Editing a minibinder against a DUF1801 domain-containing protein

The target is a DUF1801 domain-containing protein from the Bacteroidota/Chlorobiota group.

Target sequence: MNYSKAVSDYINFAPSDQFEILETLRKLIHTNVKNVSEAIKWNMPVFSNPKNFCYLQSTKNHVTLGFYNPERINDSANLLEGTGKVMKHVKIKSKDEINTELFSKWLKIVSS

Starting binder: DDDEDELVERILDDADDVLERLARLAEENGMLDVDEEELDEEGKELWAWLTDQLAEHLIDRGMVSYEDAERFAQRALRAFFPRVRAR

Folding the sequences together gives this model.
């Protein structure tokens, strides 16, 4: 796993109730996508291979898991939020909201 | 129309702290003076991100409908950028 210090620092300085969510999502990203590169861009973690495919954002009330190329996702349950076409996201308020199976599928689709 | 112009002005007044943060990021990345059609791939991604950030804020505050949020966010960002450039 290619963990950058900058993203590790971001996660370590996030609110304590978000640390486990961010770490779980970071691990999920690296587990489901080969040769992931990560960086801090626009004050948040962005993940690429080689193009950007997802991002994480700590906000006051939740963690955001964002996806580039969301048109490639078949979101039959209408779980994705966001008004634009370039990226869409889900909001995660606790670890039990992490849909590991679904998010793994989506990560593979947007990174391939 | 005059009603939409009034809404943009309210956004500029009421979301000025968010707009300031987003415009500073745009300034750091050289976007205050560049037309959307002239942006490279990274610039287009940043523009989309700035738009999404403001749109989400406006929706959360009940200032715009979900359907209108992207359009008003982009208008507010473009209207705000000159205020940062002028400093």
């Amino acid at each position: 796993m290619n963990y950058s210090k900058a993203v590790s620092d971001y996660i370590n300085f996030a609110p304590s109730d978000q640390f486990e969510i961010l770490e779980t999502l970071r691990k999920l990203i690296h587990t489901n996508v080969k040769n992931v590169s990560e960086a801090i861009k626009w004050n948040m973690p962005v993940f690429s291979n080689p193009k950007n495919f997802c991002y994480l954002q700590s906000t006051k009330n939740h963690v955001t898991l964002g996806f580039y190329n969301p048109e490639r996702i078949n979101d039959s349950a209408n779980l994705l939020e966001g008004t634009g076409k370039v990226m869409k996201h889900v909001k995660i308020k606790s670890k039990d909201e992490i849909n590991t199976e679904l998010f793994s599928k989506w990560l593979k689709i947007v990174s391939s | 129309d005059d009603d939409e112009d009034e809404l943009v002005e309210r956004i500029l007044d009421d979301a000025d702290d968010v707009l300031e943060r987003l415009a500073r990021l745009a300034e750091e990345n050289g976007m205050l003076d560049v037309d959307e059609e002239e942006l490279d791939e990274e610039g287009k991604e940043l523009w989309a991100w700035l738009t999404d950030q403001l749109a989400e804020h406006l929706i959360d505050r009940g200032m715009v409908s979900y359907e209108d949020a992207e359009r008003f966010a982009q208008r507010a960002l473009r209207a705000f950028f000159p205020r940062v450039r002028a400093r």

Every structure and binding effect here is a computed prediction rather than a measurement.

The first candidate, N29E/E45Y, gives a predicted gain and becomes the running best. In the binder's second helix, E45 lay against target W42 and Y68 and hydrogen-bonded to target N52. The tyrosine instead packs against target Y68, N69, V86 and M87, with a hydrogen bond to N69, and binder D52 picks up hydrogen bonds to target T83. Position 29 only grazes target W42 either way. An aromatic ring plausibly suits this largely nonpolar patch, though the edits are not tested separately.

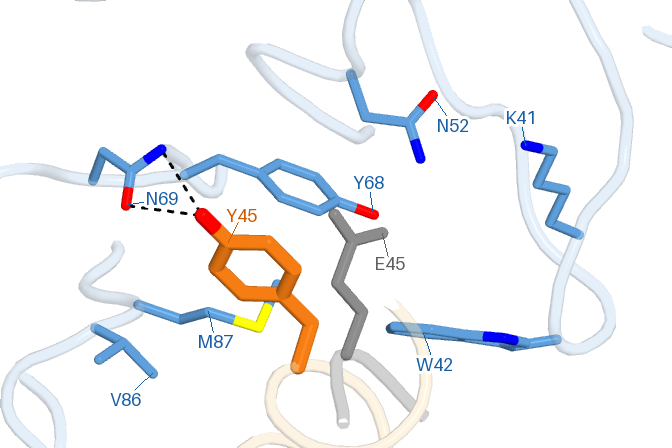
E45Y near target W42, Y68, N69, V86 and M87, with the old side chain gray, the new one orange and target residues blue. These views use one predicted model apiece and draw its polar contacts as dashes; the description keeps to bonds found in a majority of the models.

A86G makes no real difference to predicted binding and is not kept. This position in the binder's third helix has no lasting contact with the target as either residue.

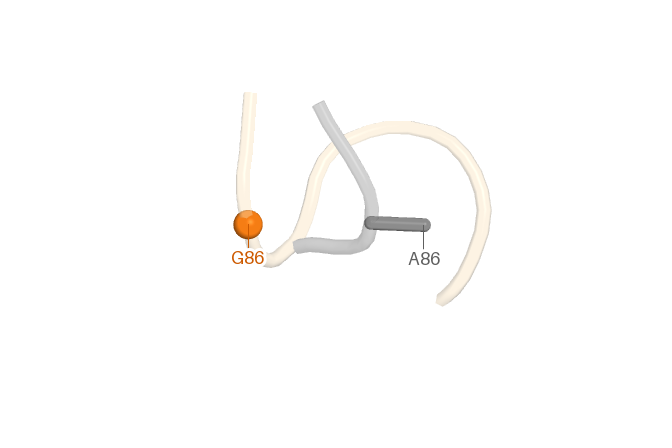
A86G, with the old binder laid onto the new pose and no target residue close enough to draw.

With E56D, the prediction is level, so the running best stands. The shorter acid in the second helix keeps the hydrogen bond to target H89 and the salt bridge to target K91. It also sits farther from the like charge of target E81, to no evident benefit.

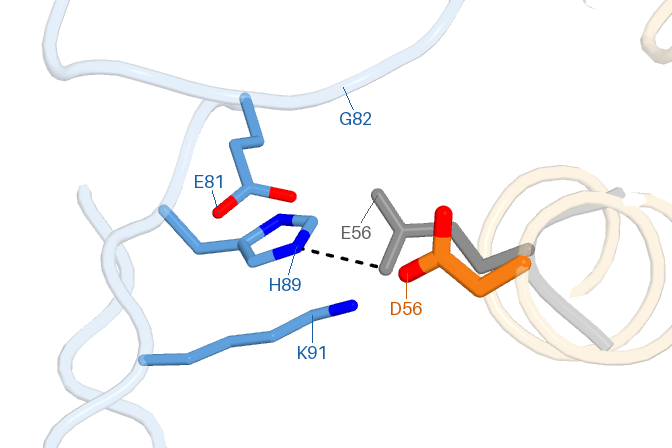
E56D near target E81, H89 and K91.

Q53Y/E56Q brings a large predicted loss and is dropped. Binder Q53 had hydrogen-bonded to target Q57, and binder E56 had paired with target K91. Tyrosine is much bulkier, and glutamine cannot form a salt bridge. Either could matter, but the complex is too uncertain to read new contacts from.

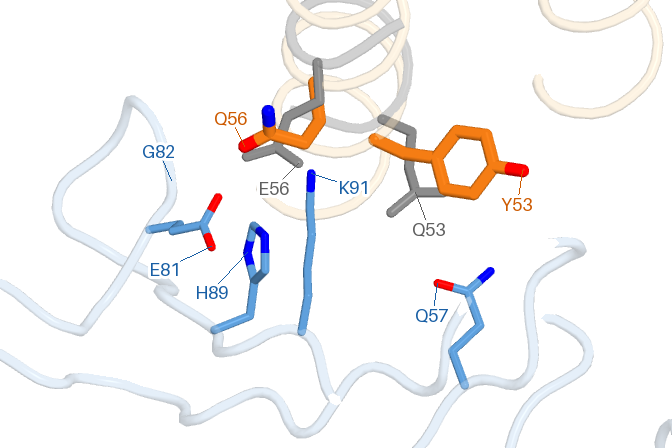
Q53Y/E56Q near target Q57, E81, H89 and K91.

E56D/L58A yields a predicted gain and takes over as the running best. Binder D56 keeps the links to target H89 and K91 and also packs against K91, although target E81 remains close. Binder D52 now rests on H89. Position 58 makes no steady target contact before or after. Since E56D alone changed little, L58A or the combination may help indirectly, perhaps by altering how the helix settles.

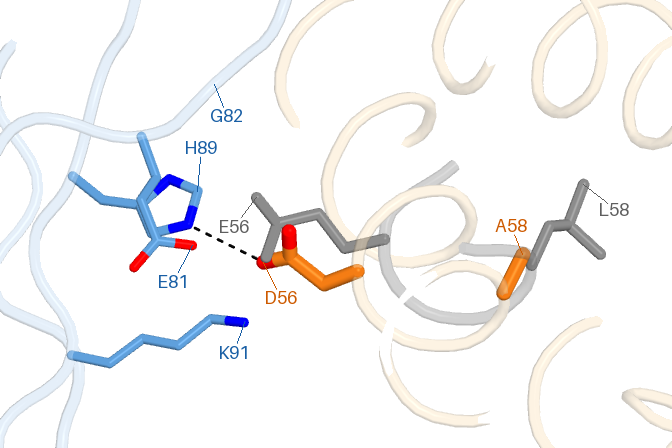
E56D/L58A near target E81, G82, H89 and K91.

D56G produces a predicted loss and is set aside. Glycine gives up the contacts with target H89 and K91, and binder D52 also slips off H89. The acid appears to be worth having despite the negative charge nearby, though glycine may also loosen the helix.

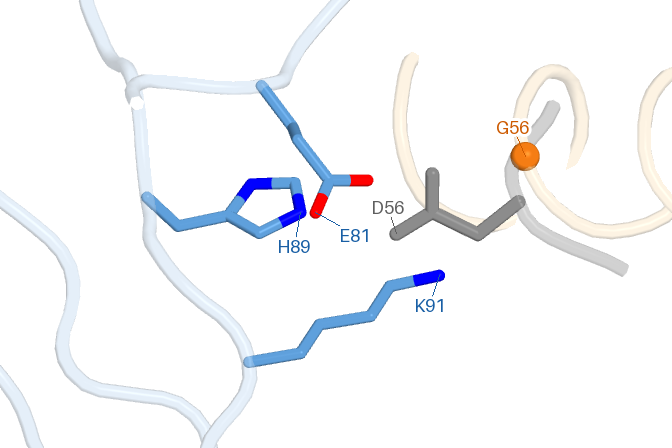
D56G near target E81, H89 and K91.

For E42A/D56T, the predicted loss is large, and neither edit stays. The pair removes the acids that formed salt bridges from binder position 42 to target K41 and from 56 to target K91. No reliable binding arrangement emerges, so the cost cannot be divided between them.

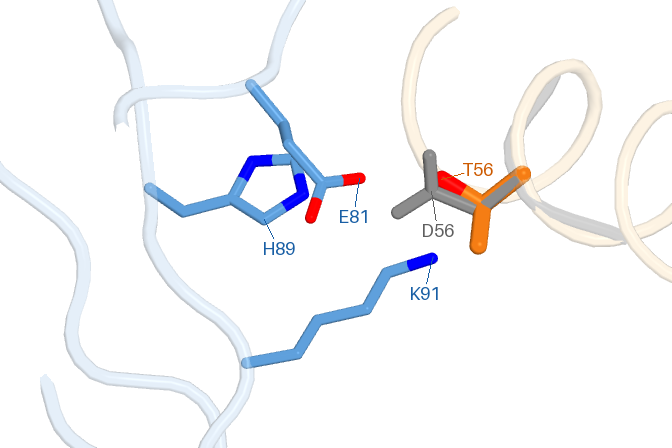
D56T near target E81, H89 and K91, with the variant laid onto the earlier design's pose.

Y45L/H57F comes out as a predicted loss, leaving the running best in place. Leucine still packs against target Y68, V86 and M87 and touches W42, but it loses both packing and hydrogen bonding with N69. Binder position 57 stays off the interface. Nonpolar bulk may replace only part of what tyrosine does, although H57F could contribute to the drop.

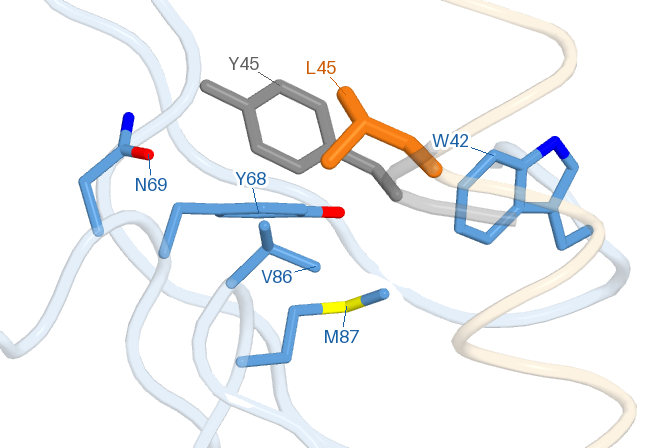
Y45L near target W42, Y68, N69, V86 and M87.

Y45G causes a large predicted loss and is discarded. Where tyrosine covered target Y68, N69, V86 and M87, glycine merely brushes W42 and M87. Binder D52 also loses packing against target G82 and H89. As a lone edit, this is good evidence that position 45 needs a substantial side chain.

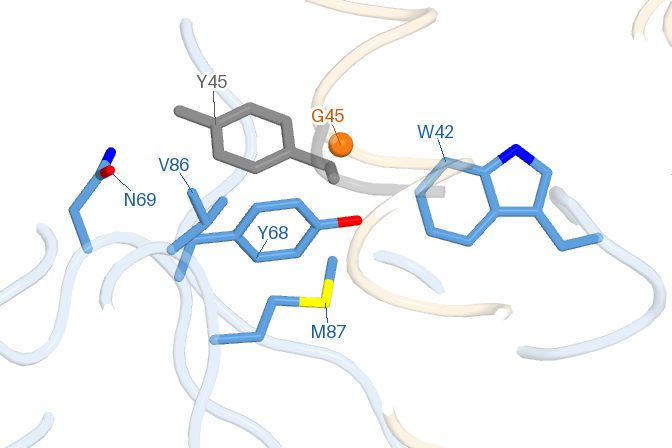
Y45G near target W42, Y68, N69, V86 and M87.

The candidate E29D/E70L shows a large predicted loss and goes no further. Binder D29 gains a hydrogen bond to target W42, and L70, in the third helix, lies against target T83 as the glutamate did. Elsewhere, binder D56 loses its hydrogen bond to target H89. These modest shifts do not explain so steep a drop.

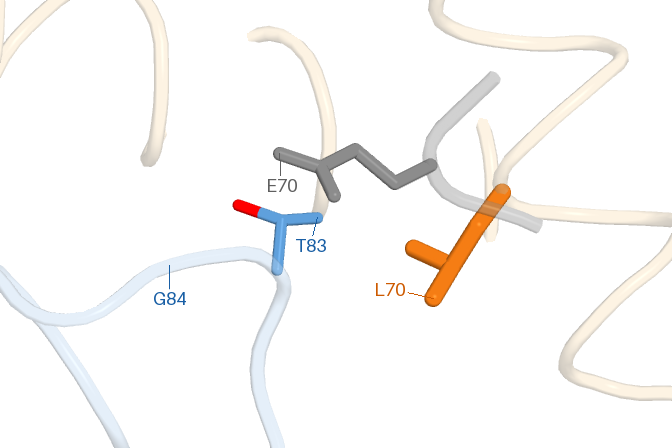
E70L near target T83 and G84.

A large predicted loss follows E29I/D60K, which is not carried forward. Binder E29 only skimmed target W42, but D60, in the second helix, formed a salt bridge with target K91. Lysine there would set two positive charges side by side. Repulsion is a reasonable guess, though the pose is unreliable and E29I may share the blame.

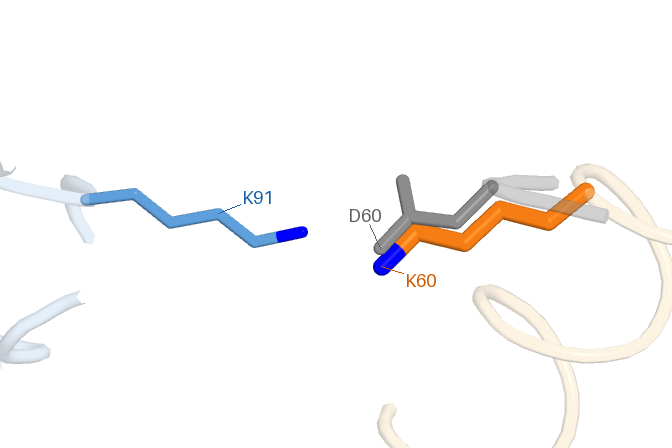
D60K near target K91.

Y45V/D56G is also a large predicted loss and is left behind, with no dependable pose. It removes both the ring against target Y68 and the acid beside target K91. The drop exceeds that of D56G alone, suggesting that the small, branched valine is a poor substitute for tyrosine.

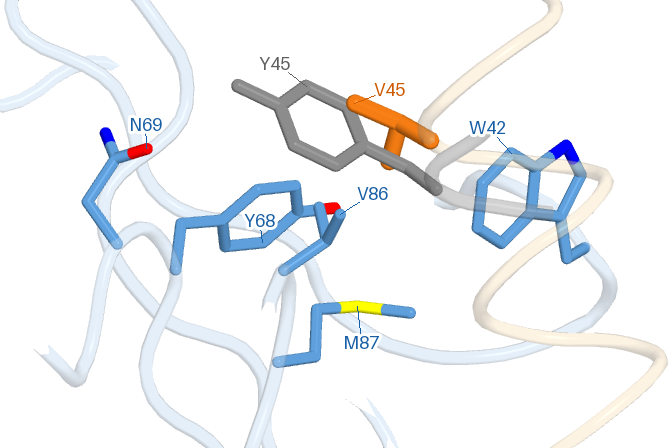
Y45V near target W42, Y68, N69, V86 and M87.

L25D/L46M leads to a large predicted loss, and the running best holds. Both binder leucines packed against target W42, and both replacements still do, with D25 adding a hydrogen bond to target N43. Meanwhile, binder Y45 loses target M87, and binder D52 loses packing against target G82 and H89. Burying a charge against tryptophan may cost more than the new bond returns, but the methionine's part is unknown.

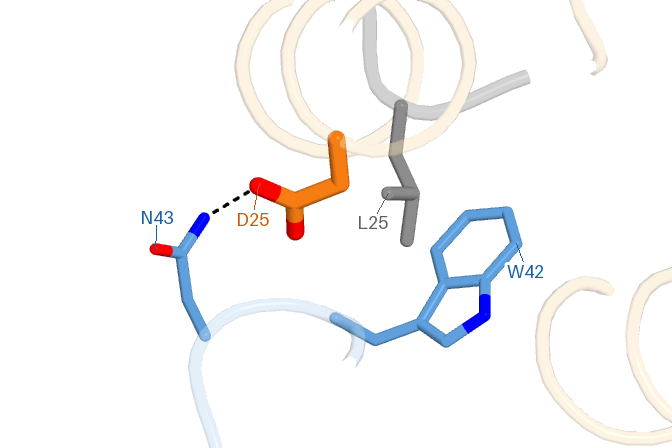
L25D near target W42 and N43.

With Y45I/D60Q comes a large predicted loss, and the pair is dropped. Isoleucine cannot make tyrosine's hydrogen bond to target N69, and glutamine lacks the charge that paired with target K91. The model finds no convincing placement, leaving their separate effects open.

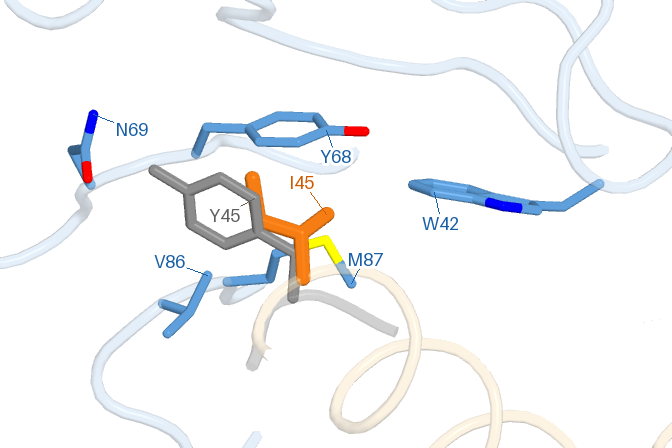
Y45I near target W42, Y68, N69, V86 and M87.

E42Y/W49E registers a large predicted loss and is not adopted. Binder W49, midway along the second helix, had nestled among target W42, M44, Y55 and M87, an aromatic and sulfur-rich setting that should suit a carboxylate poorly. E42Y also removes the salt bridge to target K41. Without a trustworthy pose, both explanations remain inferences.

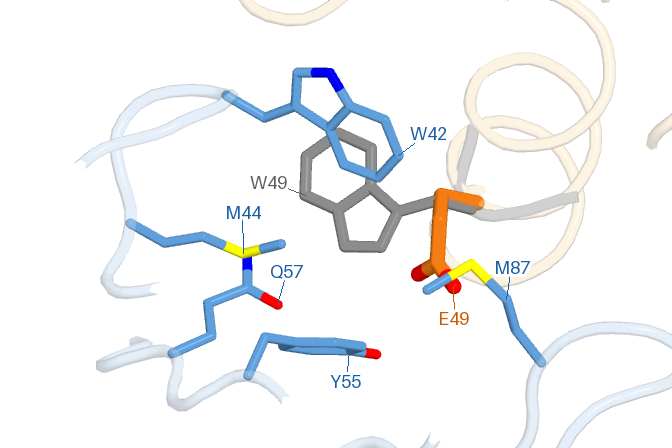
W49E near target W42, M44, Y55, Q57 and M87, with the variant laid onto the earlier design's pose.

For E29R/Q53L, the result is a large predicted loss, so neither edit is kept. Arginine reverses the charge at a binder position skirting target W42, while leucine cannot preserve the hydrogen bond to target Q57. That bond may matter, but the binder's placement is uncertain and Q53 has not been changed on its own.

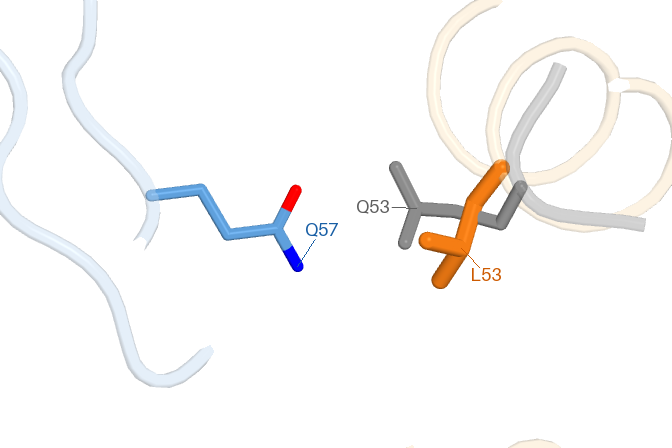
Q53L near target Q57.

E42V/L46I ends in a large predicted loss and is set aside. The original binder residues supplied a salt bridge to target K41 and packing against target W42. Valine removes the charge, and both replacements branch close to the backbone, which helices tend to disfavor. No credible pose is available to tell these effects apart.

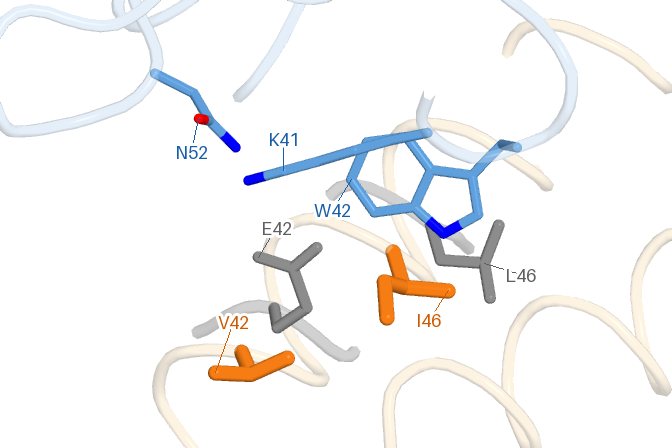
E42V/L46I near target K41, W42 and N52.

L25I delivers a predicted gain and becomes the running best. Isoleucine in the first helix packs against target W42, as leucine did. Binder E29 now packs against that ring too, while binder W49 loses contact with target M87. The altered branching may seat the helix more snugly around the tryptophan while keeping the contact nonpolar.

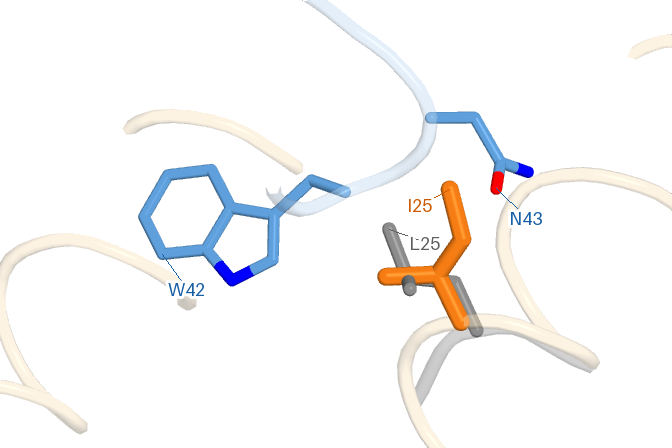
L25I near target W42 and N43.

D3E/K44T leaves predicted binding essentially unchanged and is not retained. Binder position 3 has no persistent target contact, and position 44 only grazes target V86 as either lysine or threonine.

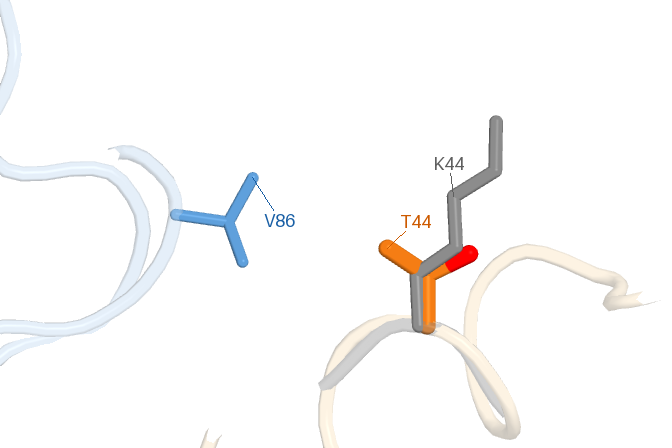
K44T near target V86.

The best design overall is the L25I candidate, which carries L25I/N29E/E45Y/E56D/L58A. It shows a large predicted gain over the start, and its modeled interface is confident.

Final binder: DDDEDELVERILDDADDVLERLARIAEEEGMLDVDEEELDEEGKYLWAWLTDQLADHAIDRGMVSYEDAERFAQRALRAFFPRVRAR

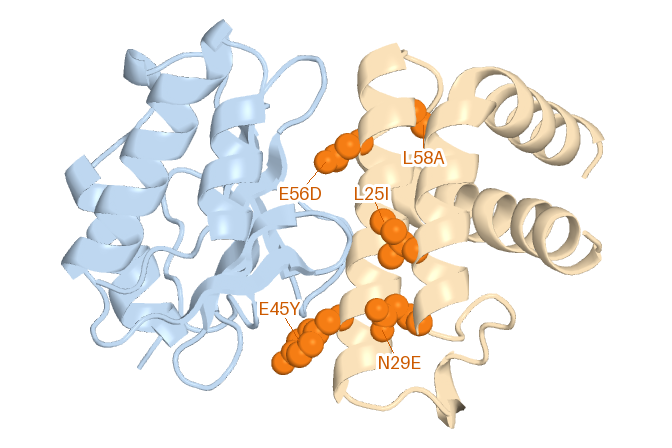
The final complex, with the target pale blue, the binder pale orange and side chains that differ from the start as orange spheres.

The predictions favor a binder that surrounds target W42 with nonpolar side chains: isoleucine at 25, leucine at 46 and tryptophan at 49, which also reaches target M44 and Y55. Binder E29 lies against W42 as well. At 45 they favor tyrosine, which covers target Y68, V86 and M87 while hydrogen-bonding to N69.

Around this core, the favored contacts are polar. Binder E42 pairs with target K41, and acids at 56 and 60 pair with target K91, with 56 also bonding to H89. Binder Q53 bonds to target Q57, and binder D52, never edited, bonds to target T83, where binder E70 also rests.

The clearest things to avoid, each shown by a lone edit, are stripping the side chain from 45 or 56. Paired edits also argue, less directly, against an aliphatic residue at 45, a charge at 25 or 49, losing the acid at 42 or 60, and replacing Q53. An added hydrogen bond near target W42 is no guarantee of a predicted gain.